# Side-chain swaps in a minibinder for ribonuclease P protein

The target is the protein component of ribonuclease P from Pseudomonadota, part of the enzyme that trims the 5′ ends of precursor tRNAs.

Target sequence: MNGVPDTQPRSRFPRHKRLLTASDYQRVFQQPQKSGGRALTVLARPSGWELARLGLAIPRKQIRRAVERNRVKRLIRESFRRHQDLLRGLDVVVIGRSELAKKNTQGVFECLENHWRRVSDRCRGRGTC

The binder is a helical miniprotein of 63 residues.

Starting design: HPSEEKYENGKLYLEALSDKVEGNPVLEALYEEAEKYKDKDREAFMKALQILLNGIKKVEKQQ

Here is the predicted structure of the unmutated complex.
């Protein structure tokens, strides 16, 4: 009996769209395009892979309550899912800070959309390859 | 300057690694060592960050 399915959920944030290990993150941090403010920093780098991938860093030092960390993670993943065409070909890391937890849902989405556009434009080499 | 950009990216990287040290006292100590030099001693910081990264990678491979 073979074909036992992978026990990991795949419906909302599948494994192939995730940056999971320190090594995955390290590549992004070598030469990223960056956009950030007090609430969060988005780092992105072209991967040579067609699909967008996301890594999350929501430090406990910044957002101490697990409920709040889980909320912002969910909102970031949702925004990432909604912007797949914009982020195509990029490995993306989001660092969330305490001010992010203070934003309402619409504020978080508006903030992320601005940063997605900025890093995508810069990764596409505005005026350069 | 390229070395300055690597340092600034390293500080962001340290921030991003904080989730990976939670619950591991050895990794937390390595994290604190890197924090100790952040904004104080660039060379010591970059060395401490690499030691932390190596420790995290080792733990991840043991999983």
């Amino acid at each position: 009996m073979n074909g036992v399915p992978d026990t990991q959920p795949r419906s909302r944030f599948p494994r192939h769209k995730r940056l999971l290990t320190a090594s995955d993150y390290q590549r992004v941090f070598q030469q990223p395009q960056k956009s950030g403010g007090r609430a969060l920093t988005v780092l992105a780098r072209p991967s040579g892979w067609e699909l967008a991938r996301l890594g999350l860093a929501i430090p406990r030092k910044q957002i101490r309550r697990a409920v709040e960390r889980n909320r912002v993670k969910r909102l970031i993943r949702e925004s990432f899912r909604r912007h797949q065409d914009l982020l195509r070909g990029l490995d993306v890391v989001v660092i969330g800070r305490s001010e992010l937890a203070k934003k309402n849902t619409q504020g978080v989405f508006e903030c992320l959309e601005n940063h997605w556009r900025r890093v995508s434009d810069r990764c596409r080499g505005r005026g350069t390859c | 300057h390229p070395s300055e950009e690597k340092y600034e990216n390293g500080k962001l990287y340290l921030e991003a690694l904080s989730d990976k040290v939670e619950g591991n006292p050895v990794l937390e100590a390595l994290y604190e060592e890197a924090e100790k030099y952040k904004d104080k001693d660039r060379e010591a910081f970059m060395k401490a960050l690499q030691i932390l990264l190596n420790g995290i990678k080792k733990v991840e491979k043991q999983q």

The target's site combines a helix bearing A22, S23, Y25, Q26 and F29, strands bearing K34, A57 and I95, and loops that include L20, T21, P32, I58 to K61, and R97. All structures and outcomes here come from computer prediction, with nothing measured in a laboratory.

Each mutant is built on, and compared with, the working design, meaning the best one so far. Swaps always refer to binder residues.

## N9Q/K57L

What follows from lengthening an amide in helix 1 and replacing a lysine with leucine in helix 3?

Result: The mutant ranks far lower. Q9 still rests against target P32 but lacks the hydrogen bond N9 makes to target K34. L57 packs against target A22 and S23 but cannot make lysine's hydrogen bond to Q26. Either loss could contribute.

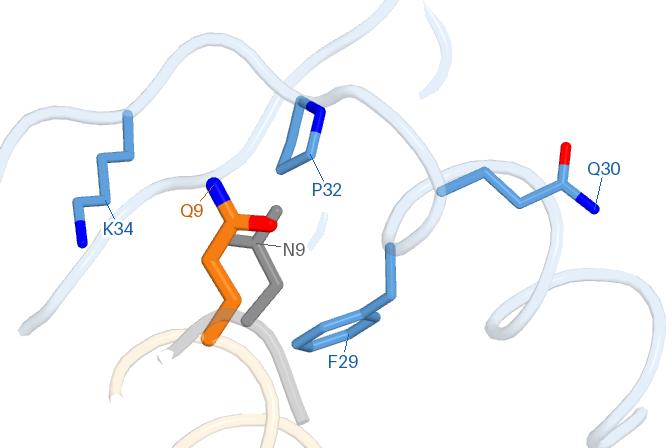
N9Q near target F29, P32 and K34, with the old side chain gray, the new one orange and target residues blue. Each close-up shows one of several predicted models, with close polar atoms joined by dashes; the description keeps to bonds found in a majority of the models.

## L12F/E22R

How does the binder fare with an aromatic ring in helix 1 and a reversed charge in the following loop?

Result: The pair is predicted to weaken binding greatly. No reliable pose emerges, so explanations rest on the old contacts. L12 sits against target F29 and I95, where a ring may not fit, and arginine would replace E22's salt bridge to target R60 with like charges.

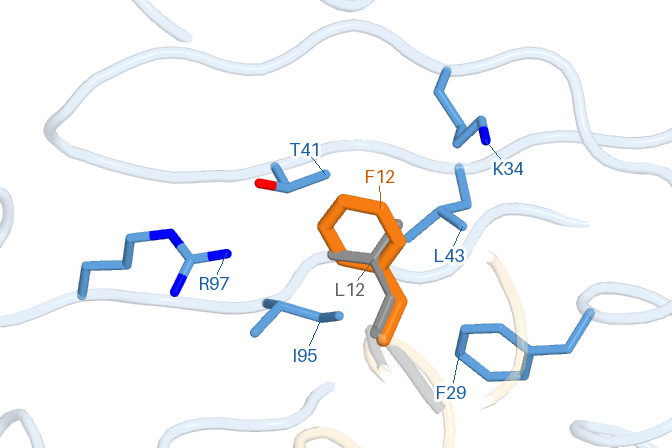
L12F with target F29, L43 and I95.

## E15H/D19L

What happens when two acids in helix 1 become histidine and leucine?

Result: This mutant ranks far lower, and the model cannot place it with confidence. In the working design, E15 pairs with target R97 and packs against I95, while D19 hydrogen-bonds to the backbone of target I58. The swaps' separate effects are unknown.

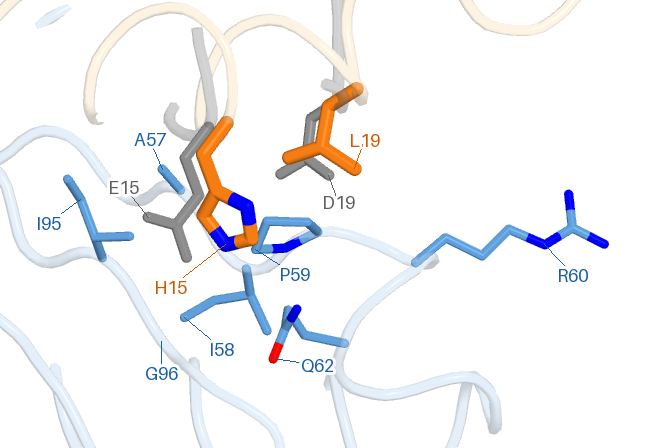
E15H/D19L with target I58, P59 and I95.

## E15D

Does it matter if the acid at position 15 is one carbon shorter?

Result: The swap is predicted to diminish binding. D15 only grazes target A57, P59 and I95, and the salt bridge to R97 is gone. Binder L12 also loses target F29. The charge is unchanged, which suggests that glutamate's reach matters.

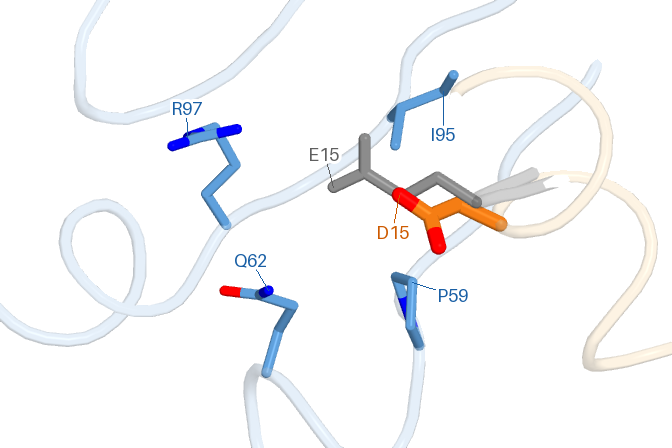
E15D with target P59, I95 and R97.

## Y13R/E60K

What do positive charges do at these positions in helices 1 and 3?

Result: The mutant ranks much lower, with no dependable pose. Y13 ordinarily lies against target Y25, Q26 and F29, and E60 hydrogen-bonds to the backbone of target A22. Arginine may suit the aromatic patch poorly, and lysine cannot accept a hydrogen bond as glutamate does.

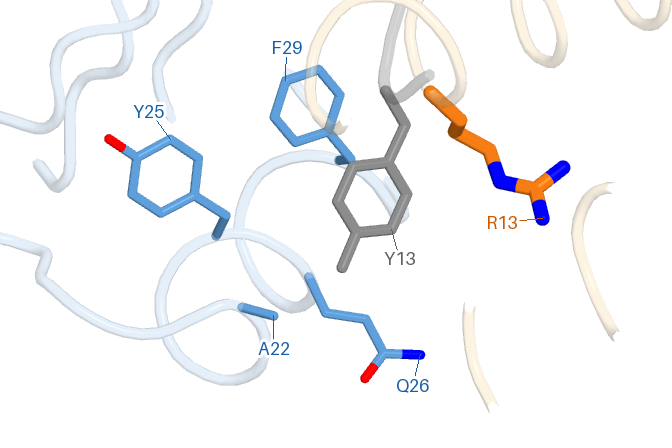
Y13R, laid onto the earlier design's pose, with target A22, Y25, Q26 and F29.

## K57L

How does the leucine in helix 3 fare without N9Q?

Result: Alone, it is predicted to weaken binding sharply. L57 touches target A22 and S23, but the hydrogen bond to Q26 disappears, and nonpolar packing apparently cannot replace it. This swap could account for the N9Q/K57L outcome, leaving N9Q's effect unresolved.

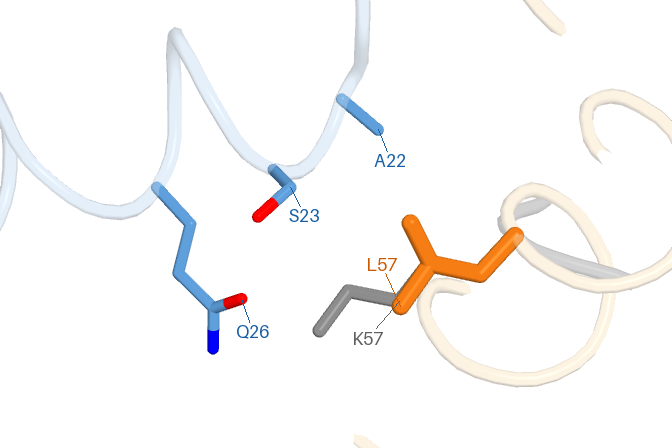
K57L with target A22, S23 and Q26.

## E5K

What is the effect of reversing a charge near the start of helix 1?

Result: A large drop in binding is predicted. E5 only brushes target K34, and K5 makes no consistent contact, so direct contacts explain little. Repulsion from the positively charged target is one possibility.

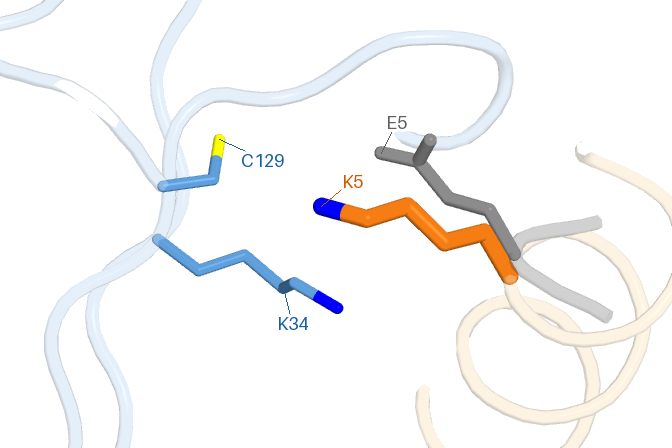
E5K with target K34 and C129.

## K20M

What if a lysine late in helix 1 becomes methionine?

Result: The swap is predicted to boost binding. K20 hydrogen-bonds to the backbone of target L20 and packs against A22 and Y25. M20 gives up that bond, keeps the packing and adds target T21. A flexible, uncharged chain seems to suit this surface, even though binder Y13 also loses its bond to the backbone of target Q26. K20M joins the working design.

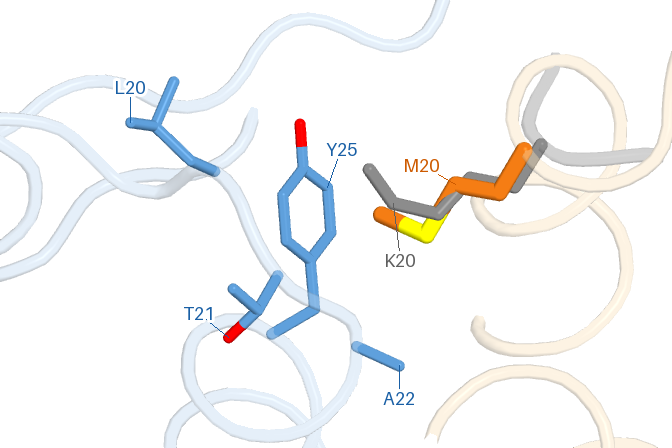
K20M with target L20, T21, A22 and Y25.

## E15R/E60R

How do arginines fare in place of glutamates in helices 1 and 3?

Result: The mutant ranks far lower and has no trustworthy pose. Arginine at 15 would face target R97 with the same charge, and at 60 it would probably forfeit glutamate's bond to the backbone of target A22. Either could be responsible.

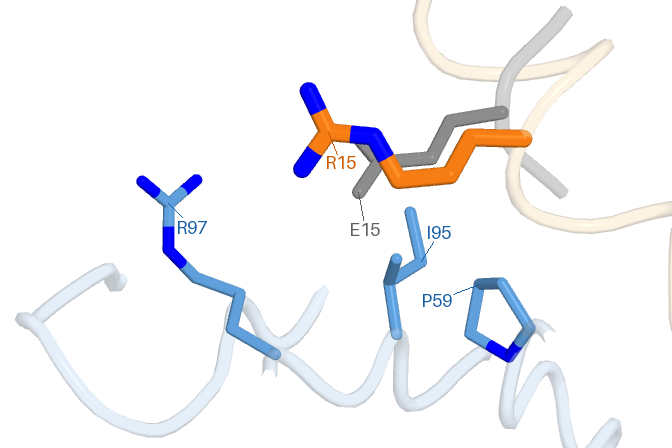
E15R with target P59, I95 and R97.

## K57G/E60M

What comes of putting glycine and methionine on neighboring turns of helix 3?

Result: Together they are predicted to diminish binding greatly. G57 has no side chain to reach target S23 or Q26, and may loosen the helix. M60 packs against target T21 and A22 without the backbone hydrogen bond. Binder M20 and I56 also slip away from target A22.

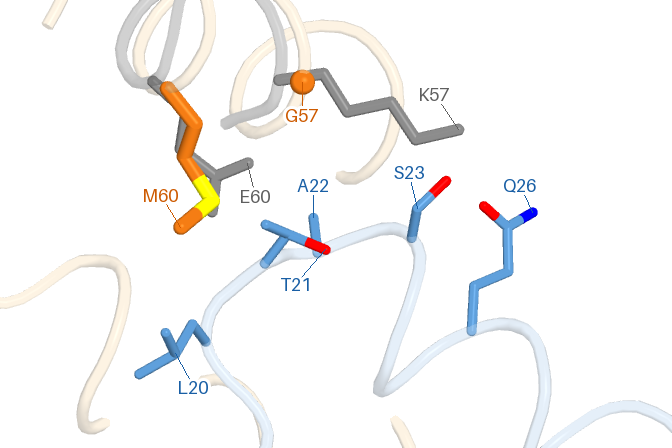
K57G/E60M with target T21, A22, S23 and Q26.

## D19V/L53V

What do valines do at these positions in helices 1 and 3?

Result: The mutant ranks far higher. In the working design, D19 only skims target I58, P59 and R60, whereas V19 packs against A57, I58 and P59. Binder E22 gains a hydrogen bond to the backbone of target R60. V53 retreats from target A22 and hardly reaches Q26, both of which L53 touches. Nonpolar packing at 19 is a plausible cause, but neither swap is tested alone. Both are carried forward.

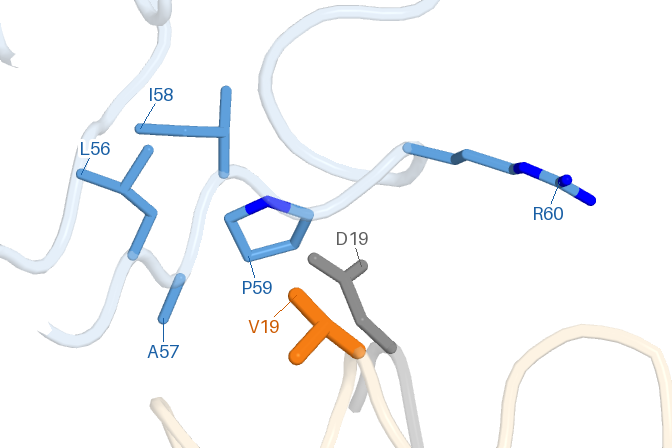
D19V with target A57, I58, P59 and R60.

## N9E/Y13W

How does helix 1 respond to a new acid and a larger ring?

Result: Binding is predicted to weaken greatly. E9 forms a salt bridge with target K34. W13 keeps target Q26 and F29 but loses Y25 and the bond to A22's backbone, while binder L12 loses target F29. Tryptophan's bulk may disturb the fit, though a cost from E9 cannot be excluded.

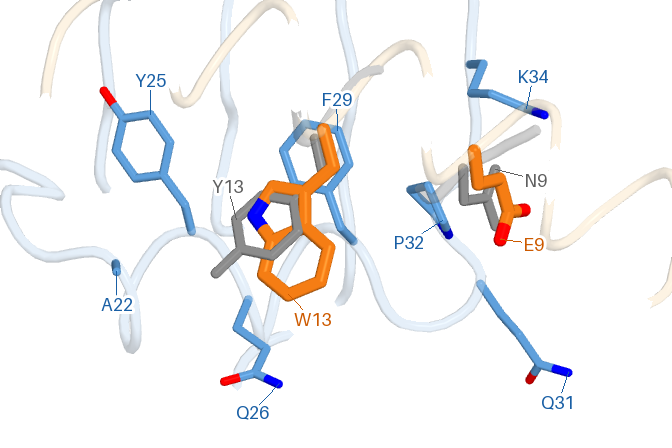
N9E/Y13W with target Y25, Q26, F29, P32 and K34.

## M20K

What happens when lysine returns to position 20, now alongside the valines?

Result: The reversal ranks lower. K20 recovers its hydrogen bond to the backbone of target L20 but loses T21, and binder L17 loses target A22. Methionine is thus favored in both backgrounds, probably for its nonpolar packing.

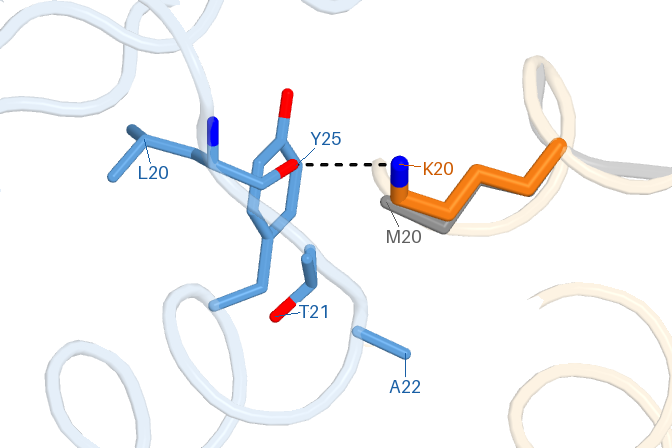
M20K with target L20, T21, A22 and Y25.

## K57E/E60Y

What is the effect of an acid at 57 and an aromatic ring at 60?

Result: The pair is predicted to diminish binding sharply. E57 makes only glancing contact with target A22, S23 and Q26, and Y60 finds no stable partner. Helix 3 thereby loses its hydrogen bonds to Q26 and A22, which likely helps explain the drop.

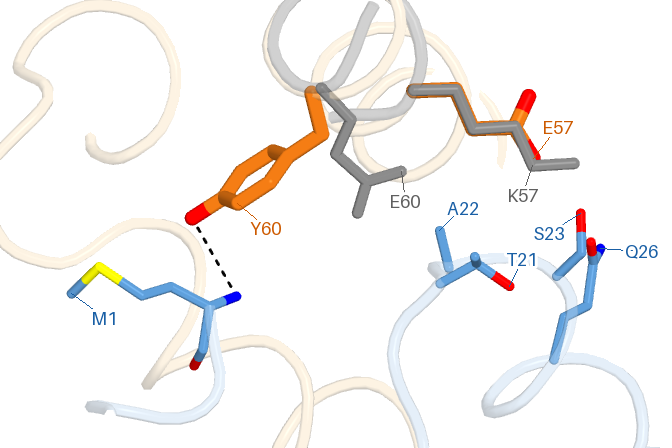
K57E/E60Y with target T21, A22, S23 and Q26.

## Y13M

How does methionine compare with tyrosine in the middle of helix 1?

Result: The mutant ranks about the same, and the working design keeps Y13. M13 packs against target Q26 and F29 while losing Y25 and the bond to A22's backbone. Those contacts therefore look dispensable, and their loss alone is unlikely to explain N9E/Y13W.

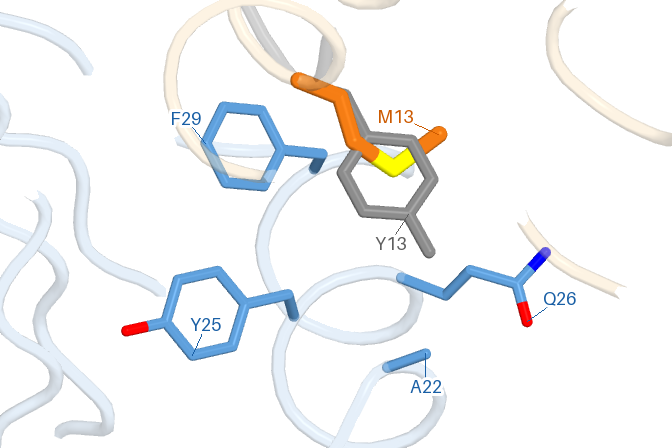
Y13M with target A22, Y25, Q26 and F29.

## A16W

What if a small alanine in helix 1 becomes tryptophan?

Result: The swap is predicted to weaken binding greatly. W16 keeps alanine's contacts with target Y25, F29 and I95 and adds L56, A57 and V93. However, binder L17, V19 and M20 lose target A22, I58 and T21, respectively. The large ring seems to wedge its neighbors away.

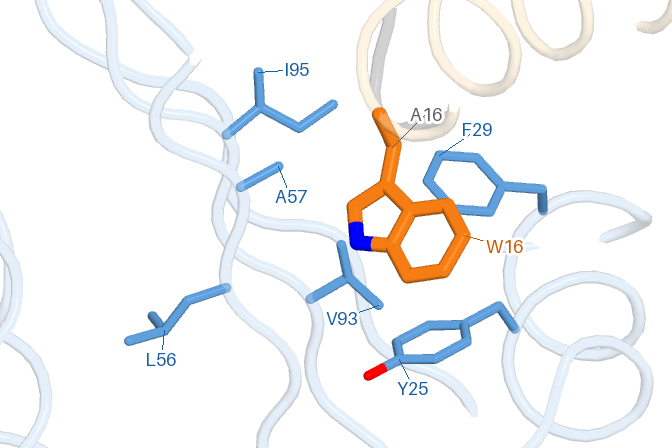
A16W with target Y25, F29, L56, A57, V93 and I95.

## E60F

How does phenylalanine fare near the end of helix 3?

Result: It ranks lower. E60 packs against target T21 and hydrogen-bonds to the backbone of A22, while F60 makes no lasting contact. Some helix 1 packing also lapses. This single swap suggests that the spot prefers a hydrogen-bond acceptor to a nonpolar ring.

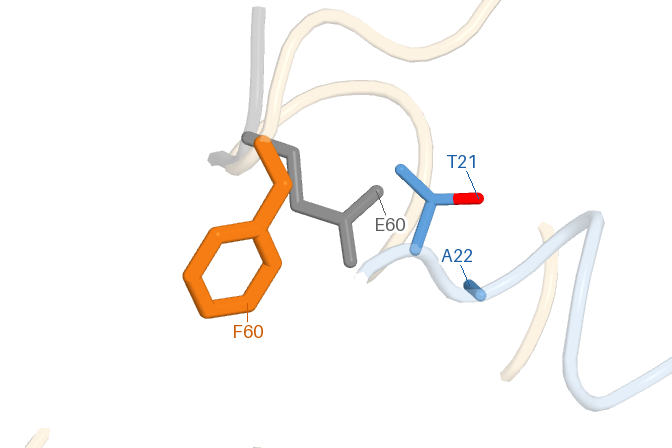
E60F with target T21 and A22.

## Y31K/E60T

What follows from lysine in helix 2 and threonine in helix 3?

Result: The mutant is predicted to diminish binding. Y31 lies just within reach of target K61, and neither K31 nor T60 holds a steady contact. Threonine may be too short to reach the backbone of target A22, but the swaps' effects cannot be separated.

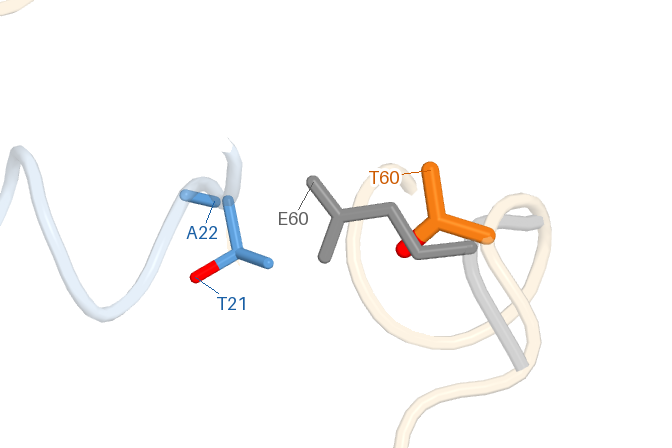
E60T with target T21 and A22.

## What the target wants

The best design carries D19V/K20M/L53V. It ranks far higher than the start, and its interface is predicted with confidence.

Final design: HPSEEKYENGKLYLEALSVMVEGNPVLEALYEEAEKYKDKDREAFMKALQILVNGIKKVEKQQ

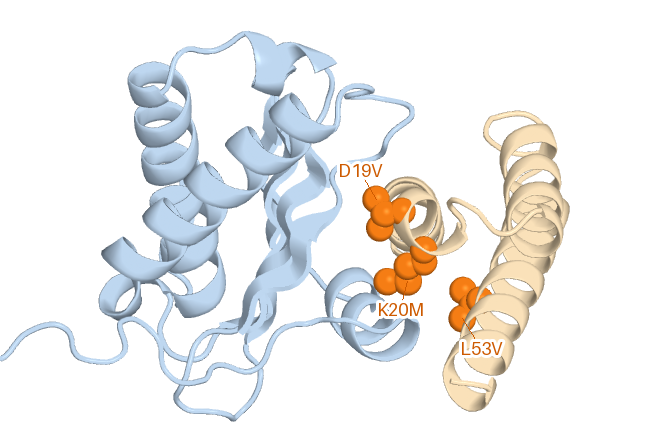
The final complex, with the target pale blue, the binder pale orange and side chains that differ from the start as orange spheres.

The predictions favor a closely fitted nonpolar face on binder helix 1. L12 and a small A16 lie against target F29 and I95, and tyrosine or methionine serves at 13. Methionine at 20 covers target T21, A22 and Y25. Valine at 19 meets target A57 to P59, with support only in combination with V53.

Around that face, the predictions favor polar side chains with enough reach: binder E15 for target R97, K57 for target Q26, and E60 for the backbone of target A22. Binder N9 and E22 engage target K34 and R60, though neither is tested alone.

The changes to avoid, by these predictions, are great bulk at 16, a shorter acid at 15, nonpolar replacements at 57 or 60, and lysine at 5 or 20. Every mutant that turns a glutamate into lysine or arginine ranks far lower, consistent with the target's positive charge, although most carry a second swap.